A histidine on a loop marked one edge of the binding site on UPF0235 protein DMENIID0002_01370, beside a set of strands bearing leucines and isoleucines. The binder was a nanobody, numbered here sequentially along its chain and not by an antibody scheme. All structures were computed, so every effect on binding is a prediction and not a measurement.

Target sequence: MQYMSKIFNYNPNKKLAIIALKVKANAKTNKIGEFVIINNQYHLKLSIKAVPKDGKANDAIVNFLSKEWKICKNNFEIILGHTNILKLLAIKNIELDYLNLHLKHYIHKIEV

Starting nanobody: QVQLVESGGGMVQPGGSLRLSCAASGFDGLFQLMSWVRRAPGKGPEWVSTIDLVNGFADYADSVKGRFTISRDNAKNTLYLQMNSLKPEDTALYYCAKPRLFRRGEYDYWGQGTQVTVSS

Backbone model:
């Protein structure tokens, strides 16, 4: 059963997760917020100190999440919305249980 | 056997419009992204647009922003490109393609393309 229809997309055969993000660049701190719904799709809110210029915000997102979730930087890719506050993040080589261990902290509004 | 078949190309005058379609079949999994890529005479491939098939969000090359709209009909497994305010520079063979993740600029599958010609 795919959990992705509510929060994010996960393909167990490819061990690939796709998470939508809403990013505030040029923020005072790096911070992971909560999931919010935009256009019937959950987005994880992020604040990133980096400026939204020349890919700096995208690099900072990957670096920050790599540290926070202890996932290798090379397993992340921004795959859509490179210059948009709404972005799509792919994570390869990821087990669903491991990812959920981290994401459960951000889903208080959608507790079921 | 994934198959992508483009259609809807043709000849049109500058300022005109065309709508391209891409029929997709043979998928045995969920695709997340699909793209339009074009190849002008004597030039290499140029990315045009990519759409998230799940939520409908899209990105566009700067050269087509405001003029082209990518969309999809998941029930029909069909991708569309609405092209308005066409210019001679838009003349190209247009392909739909499935982008390869973690290998930016590479594609797993291609269609055979549909020709768009914009001239007086």
């Amino acid at each position: 059963m795919q959990y992705m229809s509510k929060i994010f997309n996960y393909n167990p055969n490819k061990k690939l997760a796709i998470i939508a993000l809403k990013v505030k660049a040029n923020a005072k701190t790096n911070k992971i917020g909560e999931f919010v719904i935009i256009n019937n799709q959950y987005h994880l809110k992020l604040s990133i100190k980096a400026v939204p210029k020349d890919g700096k915000a995208n690099d900072a997102i990957v670096n920050f999440l790599s540290k926070e979730w202890k996932i290798c930087k090379n397993n992340f890719e921004i795959i859509l919305g490179h210059t948009n506050i709404l972005k799509l993040l792919a994570i390869k080589n990821i087990e669903l249980d491991y990812l959920n261990l981290h994401l459960k902290h951000y889903i208080h509004k959608i507790e079921v | 056997q994934v198959q992508l078949v483009e259609s809807g190309g043709g000849m049109v005058q500058p300022g005109g419009s065309l709508r391209l379609s891409c029929a997709a079949s043979g998928f045995d999994g969920l695709f997340q992204l699909m793209s339009w890529v074009r190849r002008a005479p004597g030039k290499g491939p140029e990315w045009v647009s990519t759409i998230d098939l799940v939520n409908g969000f899209a990105d566009y090359a700067d050269s087509v922003k405001g003029r082209f709209t990518i969309s999809r009909d998941n029930a029909k497994n069909t991708l569309y490109l609405q092209m308005n305010s066409l210019k001679p520079e838009d003349t190209a063979l247009y392909y739909c393609a499935k982008p390869r993740l973690f290998r930016r600029g590479e594609y797993d599958y291609w269609g055979q393309g549909t020709q768009v010609t914009v001239s007086s």

At the start, the binder's CDR2 lay across target L80, L86 and L88, while Q32 in CDR1 hydrogen-bonded to target N9. In CDR3, F102 rested on the strands around target E77 and A90, and R104 reached the loop histidine, H82. Each candidate was compared with its parent, the best design up to that point.

The first candidate combined T50W and N55R in CDR2 with F102W in CDR3, and was predicted to bind far more weakly. In the parent, T50 had touched target L80 and N55 had touched target Q41. All the replacements were larger, so crowding was plausible, but the complex could not be modelled reliably and no single substitution could be blamed.

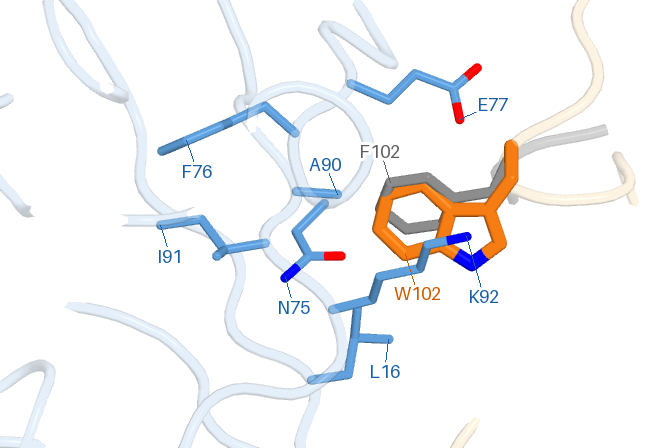
F102W near target F76, E77, A90 and K92, with the old side chain in gray, the new one in orange and target residues in blue. Dashes in these pictures mark polar contacts in a single prediction; the description keeps to bonds found in a majority of the models.

F102M alone was computed to be highly unfavorable. Methionine kept the backbone hydrogen bond to target E77 and still lay against F76, A90 and K92, but no longer reached N75 or I91. In this parent, a flexible chain apparently covered the patch less well than a flat ring.

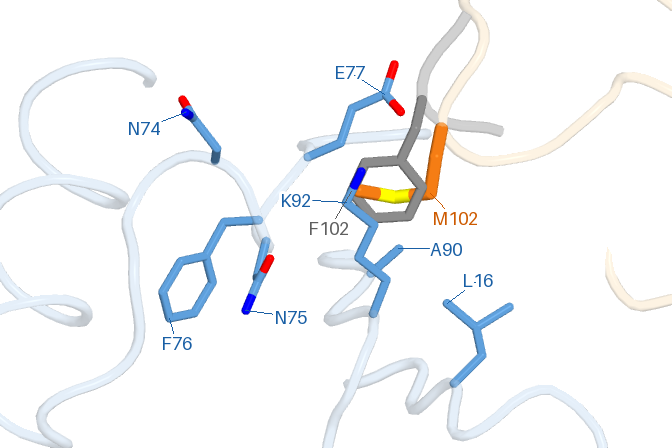
F102M beside target N75, F76, E77, A90 and K92.

With F57H and D59S in CDR2 and R104Q in CDR3, the nanobody was expected to be a much weaker binder. F57 had leaned on target N39, H43 and L86, while D59 and R104 had hydrogen-bonded to the target's G81 backbone and H82, respectively. No dependable arrangement emerged for the candidate. A smaller, more polar ring beside L86 may have contributed.

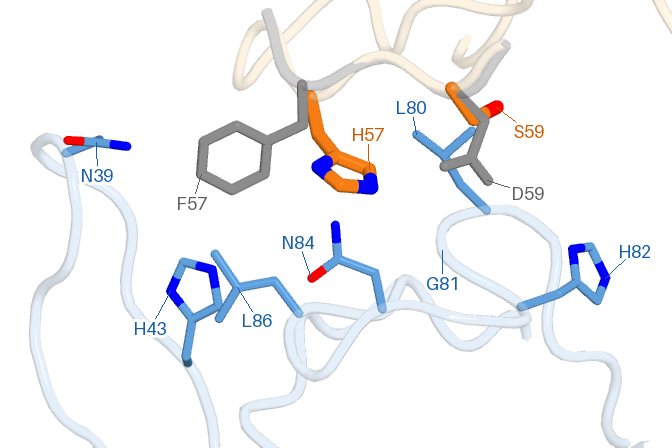
F57H and D59S overlaid on the parent's pose, near target H43, L80, G81 and L86.

Q32G, D59Q and F102W, one in each CDR, were together predicted to weaken binding. Glycine gave up the hydrogen bond to target N9 and only grazed I18. As the binder shifted, Q59 added a hydrogen bond to the backbone of target L86, W102 bonded to the backbone of target N74 and F76, and F31 met target N9, Y10 and N11. These gains did not explain the result, a reminder that extra contacts need not mean a better fit.

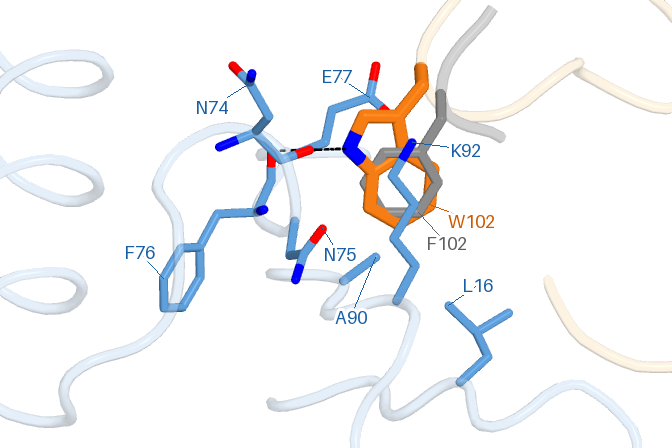
F102W among target L16, N74, F76, E77 and K92.

A candidate carrying D59I, L101H and F102Y was predicted to bind much more weakly. Its placement was uncertain, leaving only the old contacts as a guide. Isoleucine could not repeat the side-chain hydrogen bonding of D59, and histidine put a polar ring where L101 in CDR3 had met target I79. Either could have been costly, as could the added hydroxyl at binder position 102.

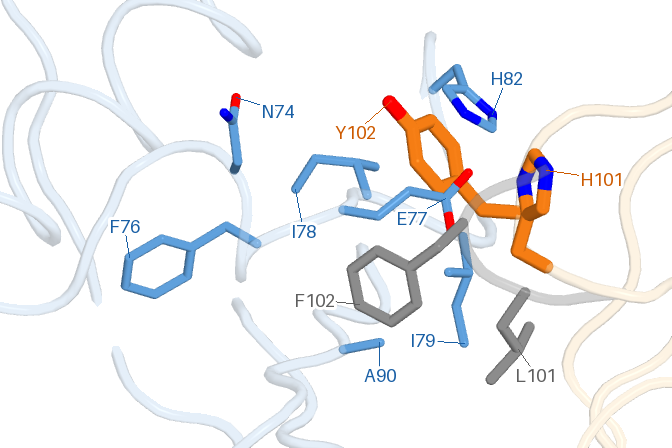
F102Y and L101H overlaid on the parent's pose, near target F76, E77, I79 and A90.

D52L and V54I in CDR2, together with F102M, were predicted to strengthen binding, and this candidate became the parent. D52 had held a carboxylate against target L88, whereas leucine touched both L88 and I18, a more natural match for that nonpolar surface. I54 only brushed target N9, and M102 rested on target E77 and K92. Binder F31 gained target N9, Y10 and N11, while Q32 left I18. Since F102M alone had been unfavorable, D52L seemed the likeliest source of the gain, though it was never isolated.

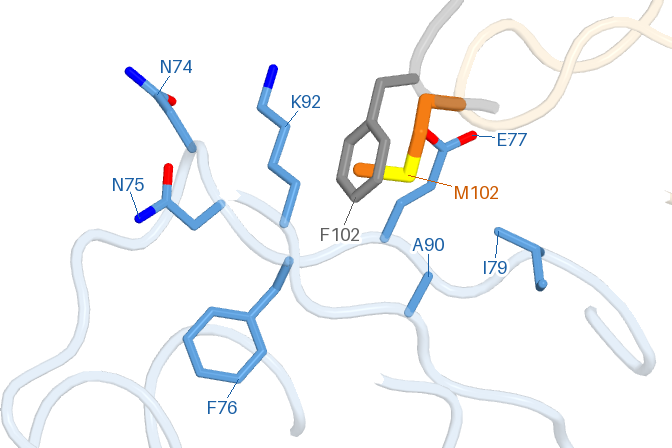
F102M with target E77, I79, A90 and K92.

The CDR3 pair P99G and R100K was computed to be favorable and was carried forward. Neither position held a lasting contact with the target before or after, so contacts offered no explanation. Replacing a rigid proline with glycine may have let the loop settle more easily, but the lysine's share was unknown.

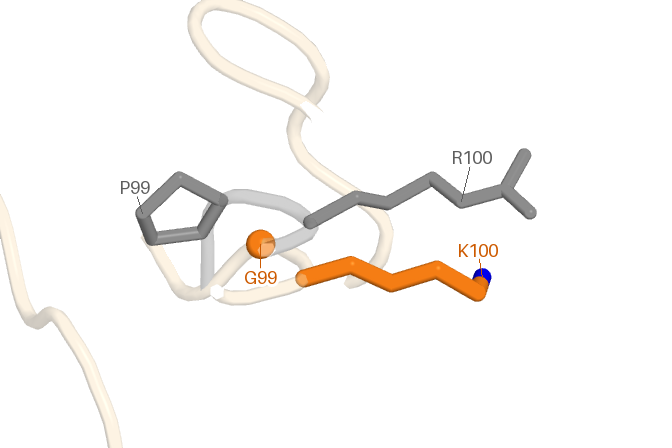
P99G and R100K, with no target residue near enough to be drawn.

T50H, N55S and F57H, all in CDR2, were predicted to weaken binding greatly. In this parent, N55 hydrogen-bonded to target N9 and, through its backbone, to Q41, while F57 lay among target A20, L80, L86, K87 and L88. The candidate could not be placed with confidence. Histidine probably suited that largely nonpolar patch poorly, and serine may have been too short to reach N9.

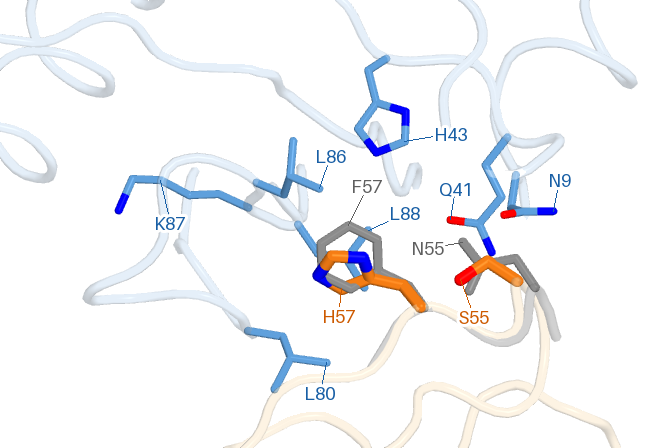
F57H and N55S overlaid on the parent's pose, near target N9, Q41, L80, L86 and L88.

Pairing L52I with R104Y gave what was expected to be a far weaker binder. L52 had spanned target I18 and L88, and R104 had hydrogen-bonded to target H82. Isoleucine branches closer to the backbone than leucine, and tyrosine is stiffer than arginine, but without a trustworthy model the cause remained open.

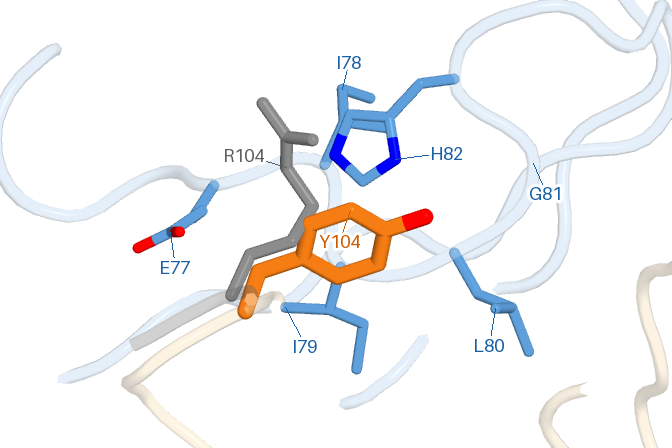
R104Y overlaid on the parent's pose, near target E77, I79 and H82.

With R104G alone, the nanobody was predicted to bind more tightly, and it became the new parent. Glycine abandoned target H82, and binder D59 lost its hydrogen bond to target G81. In exchange, the neighboring R103 formed hydrogen bonds to the backbone of target N74 and F76, and used its own backbone to bond with E77. Removing the long side chain seemed to free CDR3 to lie along that strand, which was apparently worth more than the histidine contact.

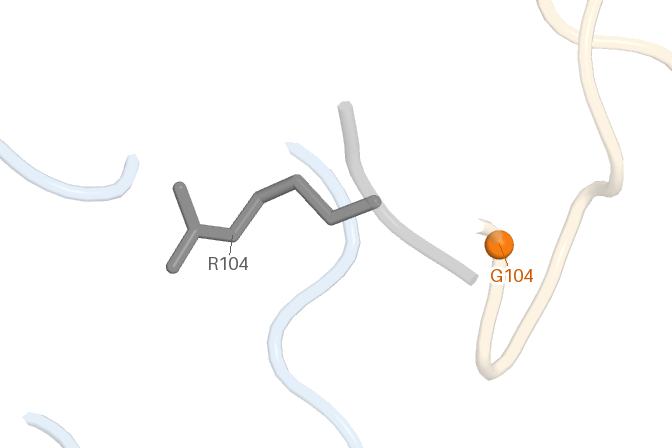
R104G with the old binder overlaid on the new pose and no target residue close enough to draw.

F31Y in CDR1 was computed to be roughly neutral, and the parent was retained. Tyrosine still lay against target N9, N11 and I18, but traded packing on Y10 for a hydrogen bond to its backbone. Binder L101 also lost touch with target I18, so small gains and losses may have cancelled.

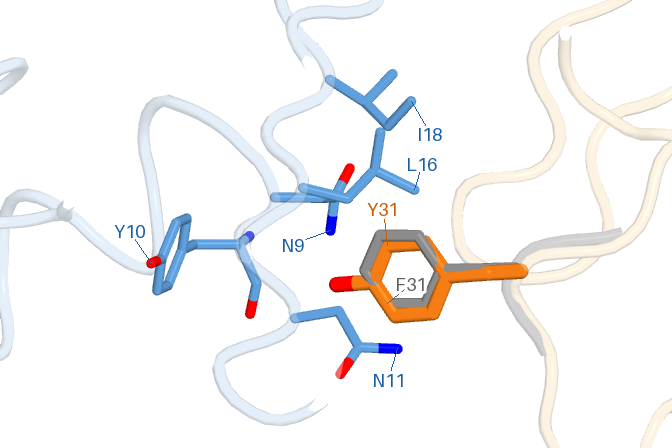
F31Y beside target N9, Y10, N11 and I18.

L30G and M34I in CDR1, combined with the reversion M102F, were computed to be unfavorable. Neither CDR1 position steadily touched the target. Phenylalanine added target L16 and I91 to methionine's contacts, but binder R103 lost its hydrogen bonds to target N74 and F76 and its packing against E77. The ring may have displaced its neighbor, although the other substitutions could also have disturbed CDR1.

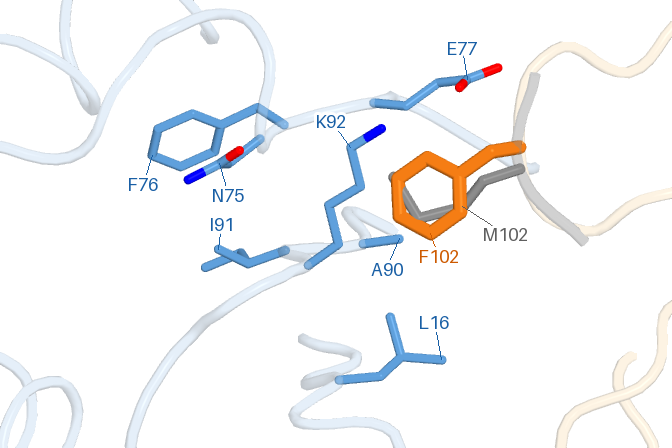
M102F near target L16, E77, A90, I91 and K92.

The candidate with T50N, N55D and L101F was predicted to bind far more weakly. In the parent, L101 fitted against target L16, I18 and I79, and T50 against target L80. The new contacts could not be established. A ring too bulky for the leucine's space, a more polar group beside L80 and a new charge near target N9 were all possible causes.

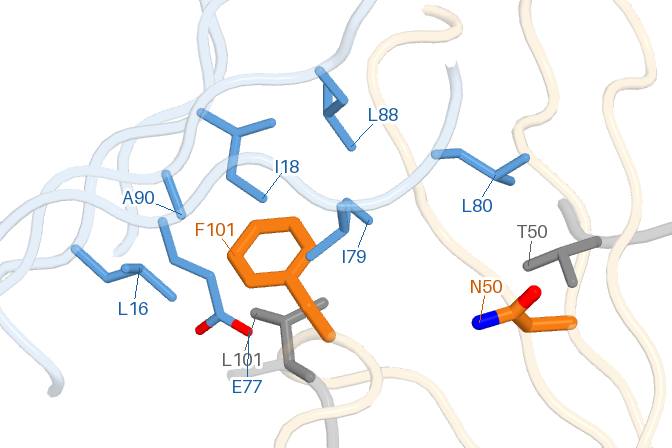
L101F and T50N with target L16, I18, I79 and L80.

L52I, F57V and L101F together were predicted to weaken binding sharply. The original side chains had covered the nonpolar center of the site, including target I18, I79, L80 and L88. Every replacement was also hydrophobic, yet no convincing complex resulted, suggesting that shape mattered here as well as greasiness.

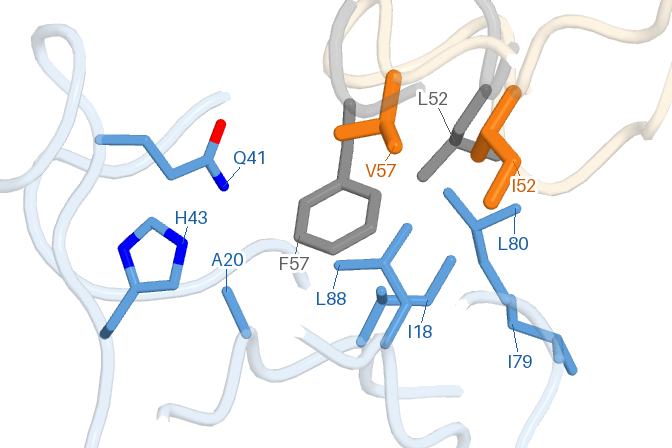
F57V and L52I near target I18, A20, L80 and L88.

F57V by itself was computed to be strongly unfavorable. The phenyl ring had stretched across target A20, Q41, L80, L86, K87 and L88, a space that valine was probably too short to fill. Although the candidate's geometry was unresolved, the result agreed with the poor showing of the combinations containing F57H.

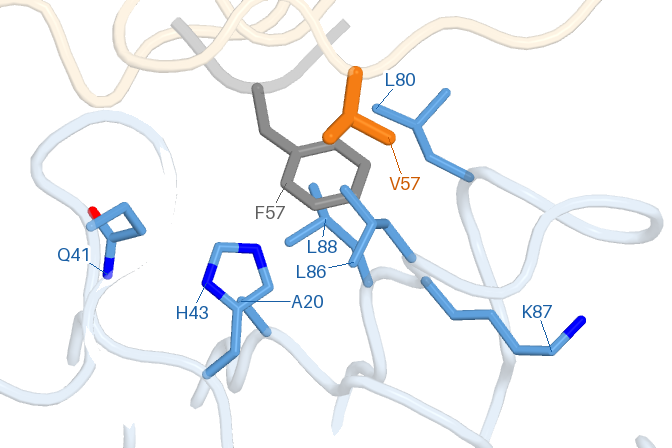
F57V among target A20, Q41, L80, L86 and L88.

The single substitution L52M was expected to yield a much weaker binder. Leucine had sat against target I18 and L88, while the methionine version had no well-defined position on the target. Along with the combinations containing L52I, this suggested a preference for leucine's particular branched shape.

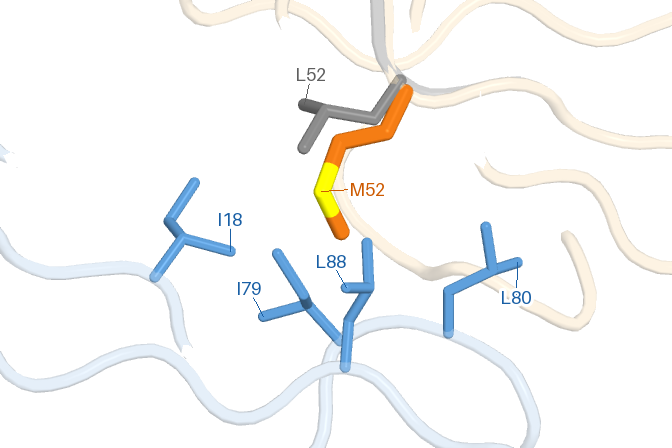
L52M overlaid on the parent's pose, near target I18, I79, L80 and L88.

The best design overall was the R104G candidate, which also carried D52L, V54I, P99G, R100K and F102M. It was predicted to bind far more tightly than the starting nanobody, and its interface was modelled with confidence.

Final nanobody: QVQLVESGGGMVQPGGSLRLSCAASGFDGLFQLMSWVRRAPGKGPEWVSTILLINGFADYADSVKGRFTISRDNAKNTLYLQMNSLKPEDTALYYCAKGKLMRGGEYDYWGQGTQVTVSS

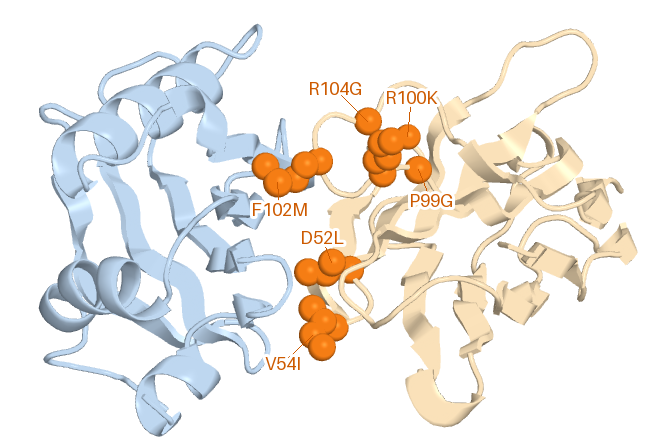
The final complex, with the target in pale blue, the binder in pale orange and side chains that differ from the start as orange spheres.

The predictions favored a closely fitted nonpolar center: binder L52 on target I18 and L88, the ring of F57 among target A20, L80, L86 and L88, and L101 on target L16, I18 and I79. Binder L33 and T50 added cover over target I79 and L80. At the rim, either phenylalanine or tyrosine served at binder position 31, while N55 hydrogen-bonded to target N9 and Q41, and D59 to target N84. In CDR3, the favored arrangement had glycines at 99 and 104, with R103 bonded to the target's backbone and salt-bridged to E77, despite the like charge of target K92 nearby. Methionine at 102 belonged to that arrangement but had been unfavorable in the starting design, and the contact between R104 and target H82 was dispensable.

The clearest things to avoid were shrinking F57 and reshaping L52, even with another hydrophobic residue. Substitutions at binder positions 50, 55, 59 and 101 also accompanied weaker predicted binding, but only in combinations, so their individual tolerances remained unknown.